# Reading a nanobody's interface with a bacterial ABC transporter

The surface this nanobody covers is a patch of loops and neighbouring helices, where phenylalanine, proline and methionine side chains lie among charged residues. It belongs to the ATP-binding protein of a bacterial high-affinity branched-chain amino acid ABC transporter.

Target: MLTVRKLDAFYGEIQTLHGIDLDVLEGEVVSVVGANAAGKTTLLNAISGTVERYGRVSFFDQDIGTLPPHAIARHGLVQVPEGRRLFPFMTVRENLELGAFAPHARAHRAESLEKVFDLMPRLRERSGQLAGSMSGGEQQMCAIGRALMAKPRAIMFDEPTLGLAPIMVDVVFKLVRSIKETGITILLVEQNVKHSLAMSDRGYVLENGHIVLSGPAADLLTDPRLKEAYLGG

Starting nanobody: EVQLVESGGGLVQPGGSLTLSCAASGSISSFNELVWYRQAPGKKRELVAGISSSGRTYYMDSVKGRFTISRDNAKNSVYLQMNSLRAEDTAVYYCAAKVLLYGNVYAYWGQGTLVTVSS

Every structure and outcome here is computed, and none comes from measurement. Numbering runs sequentially along each chain, without an antibody scheme. Each variant is compared with the parent sequence, the best design up to that point.

## Methionine in place of Asn32, leucine in place of Tyr58

The binder's Asn32, in CDR1, meets target Phe87 and Leu98, while Tyr58, in CDR2, rests on target Phe89. What do two nonpolar replacements do?

Result: Predicted binding is about the same, so the parent sequence stays. Both keep their partners, and target Met90 gains contact with binder Met32 but loses it with Ser52.

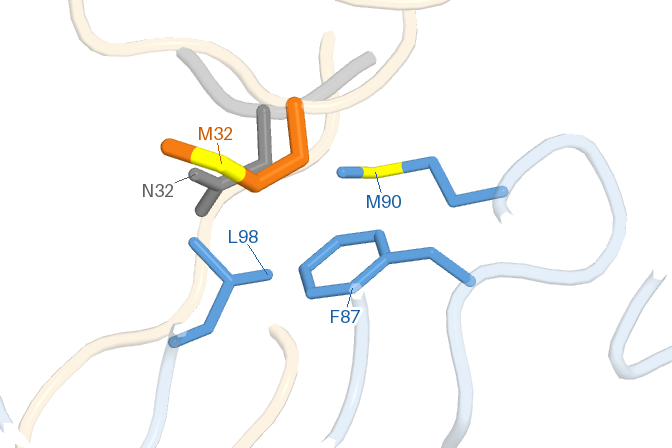
Methionine (orange) in place of Asn32 (gray), with target Phe87, Met90 and Leu98 (blue). Each close-up shows one of several predicted models, with close polar atoms joined by dashes; the text counts only contacts that most of the models share.

## Leucine in place of Asn32, alanine in place of Tyr58

How do leucine and alanine fare at these same positions, facing the same target residues?

Result: Predicted binding is much stronger, and both are carried forward. Their partners are unchanged, but binder Glu33 adds a hydrogen bond to the target's Met90 backbone, and framework Leu47 reaches target Pro88 and Gly132. Leucine may suit its oily surroundings and alanine may allow closer seating, though neither is tested alone.

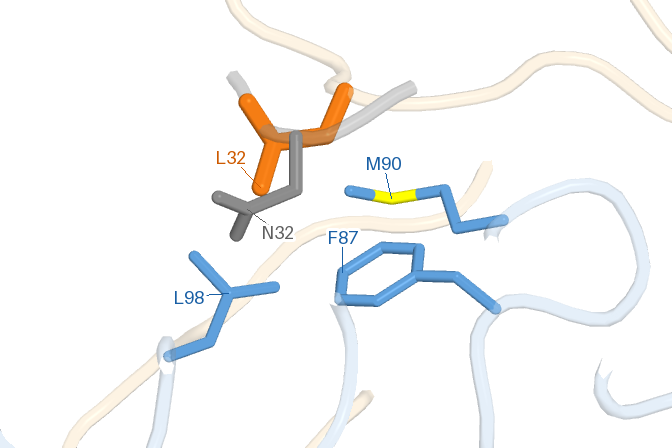
Leucine in place of Asn32, with target Phe87, Met90 and Leu98.

## Asparagine in place of Leu32, leucine in place of Gly103

Leu32 touches target Phe87 and Leu98, and the backbone of Gly103, in CDR3, hydrogen-bonds to target Arg146. What if asparagine returns and glycine becomes leucine?

Result: Predicted affinity falls. Leu103 reaches target Val78, Phe101, Arg146 and Ala147, but Asn32 loses target Leu98, and hydrogen bonds to the target backbone at Leu86 and Met90 disappear. Those losses may outweigh the added surface.

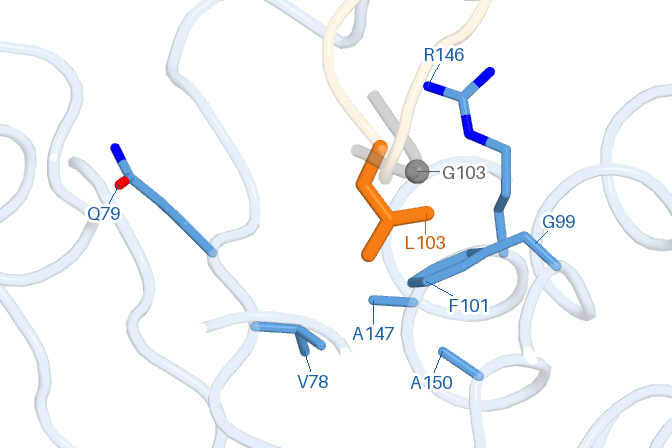
Leucine in place of Gly103, with target Val78, Phe101, Arg146 and Ala147.

## Leucine in place of Lys98

Binder Lys98 lies against target Phe87 and Pro88 and hydrogen-bonds to the Leu86 backbone. How does leucine compare?

Result: The replacement is predicted to strengthen binding and joins the parent sequence. Leucine gives up the hydrogen bond but still touches both rings, probably sparing the cost of partly burying a charge.

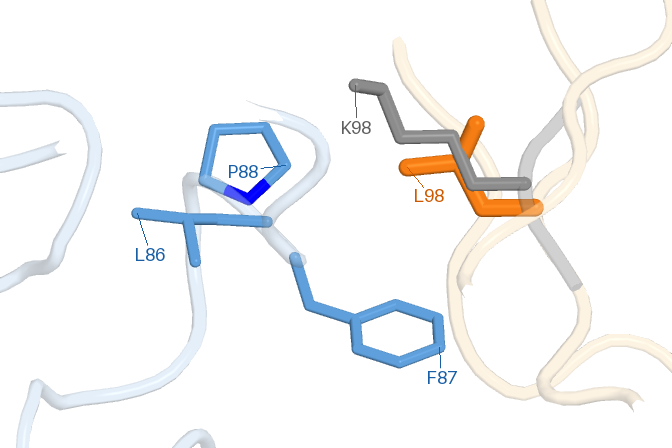
Leucine in place of Lys98, with target Leu86, Phe87 and Pro88.

## Arginine in place of Glu33, leucine in place of Tyr102

Glu33 touches target Phe87 and Phe89 and hydrogen-bonds to the backbone of Phe89 and Met90. Binder Tyr102 covers target Pro69 and His70. What follows from replacing both?

Result: The variant comes out far behind in the prediction, with no reliable binding pose. Arginine's side chain cannot accept hydrogen bonds as glutamate's does, though losing the tyrosine ring may also matter.

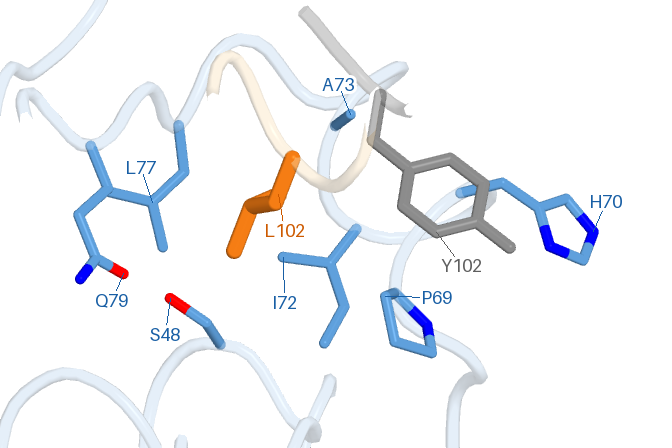
Leucine in place of Tyr102, with target Pro69, His70 and Ala73.

## Leucine in place of Glu33, phenylalanine in place of Gly50

Glu33 holds the target backbone, while binder Gly50 only grazes target Phe89. What do hydrophobic side chains do here?

Result: Predicted binding is much weaker. Phe50 meets target Phe89 and Met90, but the nanobody shifts, Leu33 merely brushes Met90, and binder Leu32 loses both partners. Added bulk and missing hydrogen bonds could each contribute.

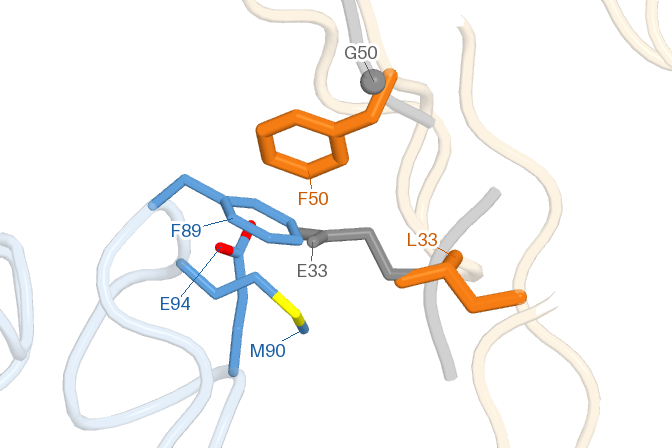
Leucine in place of Glu33 and phenylalanine in place of Gly50, with the old binder overlaid on the new pose beside target Phe89, Met90 and Glu94.

## Isoleucine in place of Ser52

Binder Ser52 has no consistent contact with the target. Does isoleucine change anything?

Result: Predicted affinity rises, making this the parent sequence. Ile52 reaches target Met90, and binder Glu33 picks up target Pro88. The larger nonpolar side chain probably fills space beside the methionine.

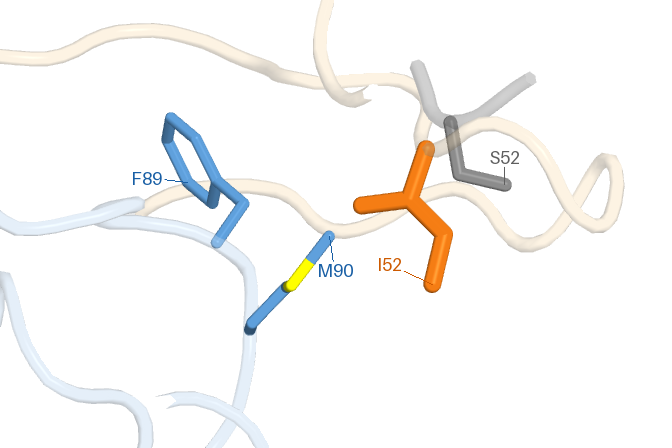
Isoleucine in place of Ser52, with target Phe89 and Met90.

## Glycine in place of Ala58

Ala58 touches target Phe89 and Leu130. How much does its methyl group matter?

Result: Removing it is predicted to be harmless but no help, so alanine stays. Gly58 only skims Phe89, suggesting that those contacts contribute little.

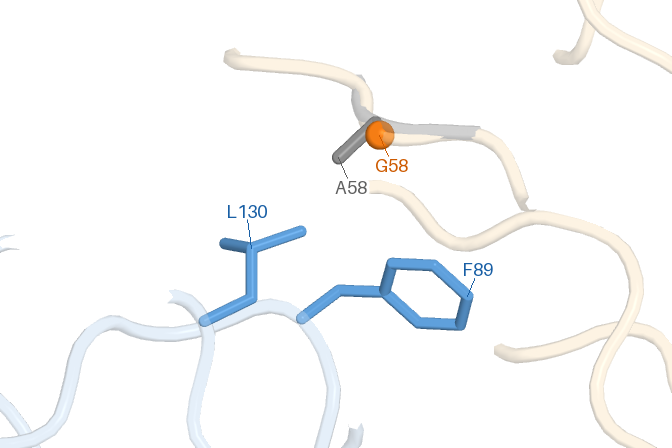
Glycine in place of Ala58, with target Phe89 and Leu130.

## Phenylalanine in place of both Leu32 and Asn104

Leu32 sits against target Phe87 and Leu98. Binder Asn104 touches target Pro81 and hydrogen-bonds to the Gln79 backbone. What do two aromatic rings bring?

Result: The pair is predicted to weaken binding. Phe32 adds target Met90, while Phe104 touches Gln79 and Pro81 without the hydrogen bond. That loss, or crowding at position 32, may be responsible.

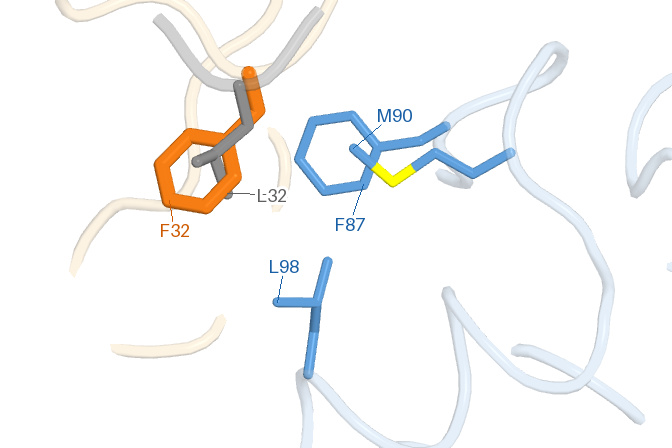
Phenylalanine in place of Leu32, with target Phe87, Met90 and Leu98.

## Arginine in place of Glu33, leucine in place of Ala58

Glu33 now lies along target Phe87, Pro88 and Phe89, bonding to the Phe89 backbone. Binder Ala58 meets target Phe89 and Leu130. What if both grow?

Result: Predicted affinity falls sharply, and no dependable pose emerges. Charge reversal is again a suspect, although leucine's share cannot be separated.

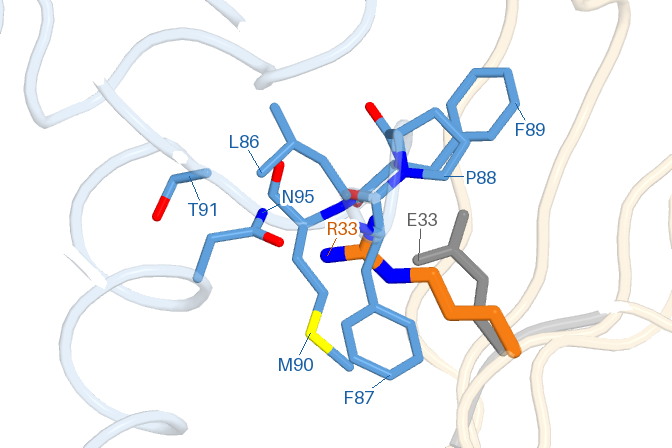
Arginine in place of Glu33, overlaid on the earlier design's pose, with target Phe87, Pro88, Phe89 and Met90.

## Serine in place of Arg56

Arg56 forms a salt bridge with target Glu94. How does a small, neutral residue fare?

Result: This variant comes out behind in the prediction. Ser56 makes no lasting contact, which suggests that the charge pair is useful.

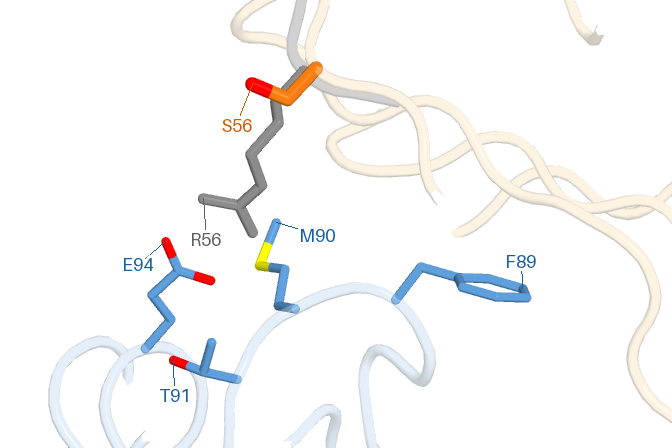
Serine in place of Arg56, with target Thr91 and Glu94.

## Isoleucine in place of Glu33, tyrosine in place of Val105

Glu33 bonds to the target's Phe89 backbone, and binder Val105 touches target Arg85, Leu86 and Phe87. What happens with isoleucine and tyrosine?

Result: Together they are predicted to be very harmful, leaving the pose uncertain. Isoleucine cannot make glutamate's hydrogen bond, and tyrosine may be too large for valine's space.

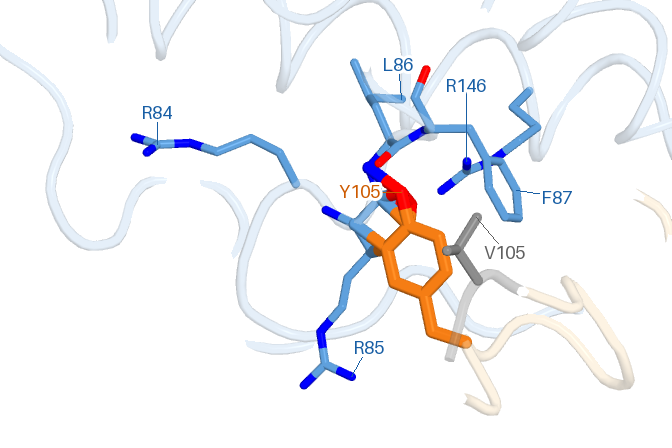
Tyrosine in place of Val105, with target Arg85, Leu86 and Phe87.

## Alanine in place of Gly50

Gly50 scarcely reaches target Phe89. What does one added methyl group do?

Result: Predicted binding is far weaker. Binder Ala50, Ile52 and Arg56 all engage Phe89, but framework Met60 loses it, and Leu47 loses target Pro88 and Gly132. Even a methyl may push this target loop off the framework.

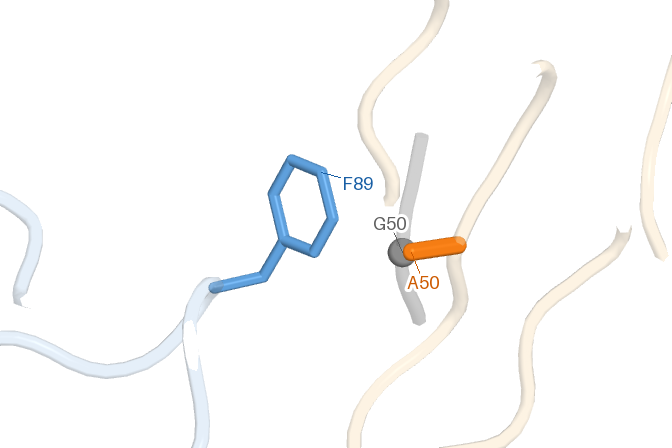
Alanine in place of Gly50, with target Phe89.

## Methionine in place of Ile52, aspartate in place of Val105

Ile52 meets target Met90, and Val105 lies along target Arg85, Leu86 and Phe87. How do a flexible chain and an acid compare?

Result: They are predicted to weaken binding greatly. Met52 adds target Phe89, but Asp105 keeps only Arg85, and binder Asn104 loses target Gln79 and Pro81. A charge beside nonpolar residues may unsettle this stretch of CDR3, though methionine could contribute too.

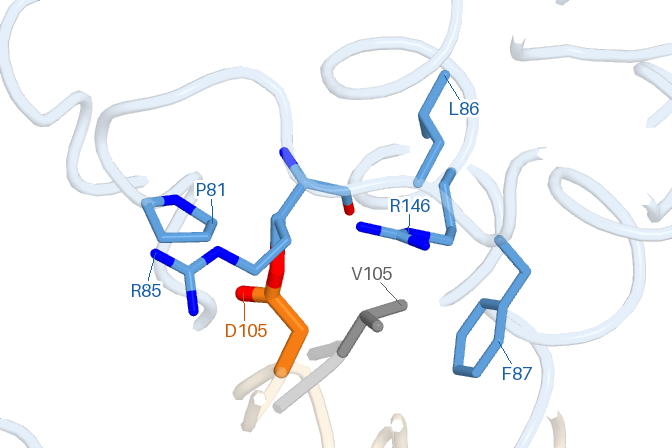
Aspartate in place of Val105, with target Pro81, Arg85, Leu86 and Phe87.

## Tyrosine in place of Glu33, isoleucine in place of Leu98

The binder's Glu33 and Leu98 both touch target Phe87 and Pro88, with Glu33 also bonding to the Phe89 backbone. What comes of reshaping both?

Result: Predicted affinity falls steeply, with no trustworthy pose to inspect. Losing glutamate is a plausible cause, but isoleucine's different branching is not tested separately.

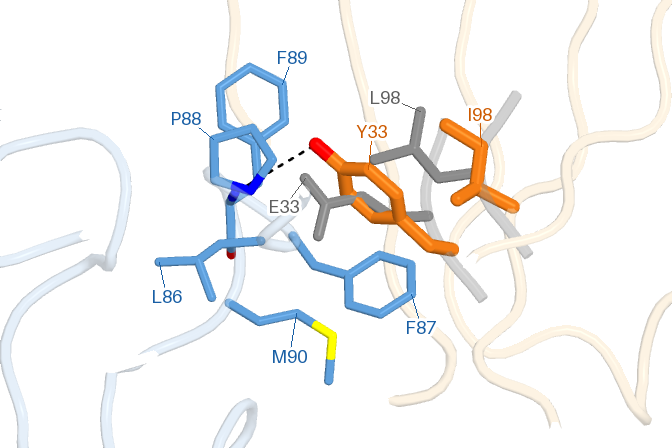
Tyrosine in place of Glu33 and isoleucine in place of binder Leu98, with target Phe87, Pro88 and Phe89.

## Tyrosine in place of Val35

Val35 rests against target Phe89. How does an aromatic neighbour suit that ring?

Result: Tyrosine is predicted to be very harmful, and the nanobody cannot be placed reliably. It probably takes up room that Phe89 needs.

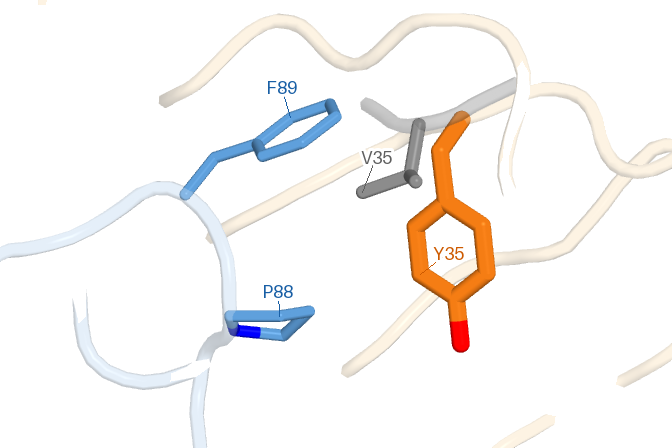
Tyrosine in place of Val35, with target Pro88 and Phe89.

## Isoleucine in place of Glu33

Glu33 both lines the target loop and hydrogen-bonds to its backbone at Phe89. What does isoleucine do on its own?

Result: Predicted binding is much weaker, with no settled pose. This variant isolates position 33 and suggests that nonpolar contact cannot substitute for glutamate's hydrogen bond.

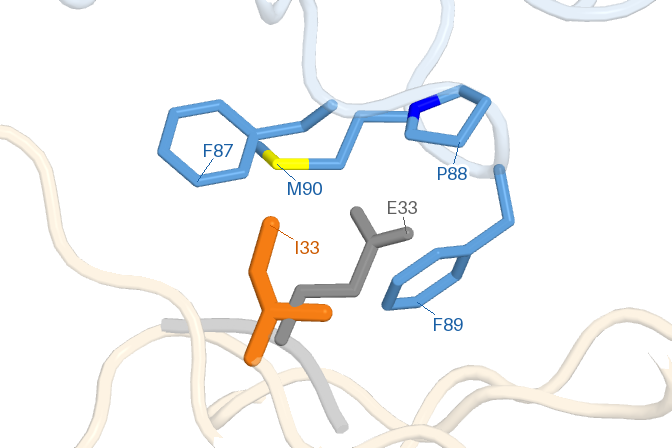
Isoleucine in place of Glu33, with target Phe87, Pro88, Phe89 and Met90.

## What this target wants from a binder

The best design has leucine in place of Asn32 and Lys98, isoleucine in place of Ser52, and alanine in place of Tyr58. It comes out far ahead of the start in the prediction, with a confidently modelled interface.

Final nanobody: EVQLVESGGGLVQPGGSLTLSCAASGSISSFLELVWYRQAPGKKRELVAGIISSGRTAYMDSVKGRFTISRDNAKNSVYLQMNSLRAEDTAVYYCAALVLLYGNVYAYWGQGTLVTVSS

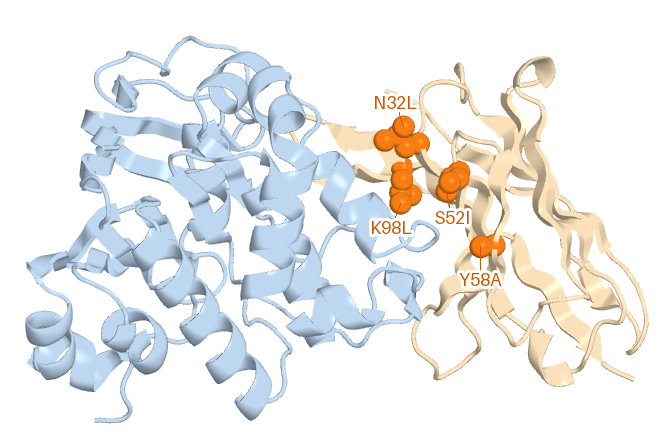
The final complex, with the target pale blue, the binder pale orange and side chains that differ from the start as orange spheres.

The predictions favor a binder that surrounds the target loop from Phe87 to Met90 with medium-sized nonpolar side chains. Binder Leu32, Leu98, Leu100 and Val105 gather around target Phe87, and Ile52 covers target Met90. Target Phe89 appears to need room, provided by binder Gly50, Val35 and alanine or glycine at position 58, with framework Leu47 and Met60 alongside.

They also favor keeping particular polar contacts: binder Glu33 with the target backbone, Arg56 with target Glu94 and, less certainly, Asn104 with the target's Gln79 backbone. They argue against replacing the binder's Glu33, losing the salt bridge or adding bulk at positions 35 and 50, and, on the evidence of paired replacements only, against an acid or a large ring at position 105.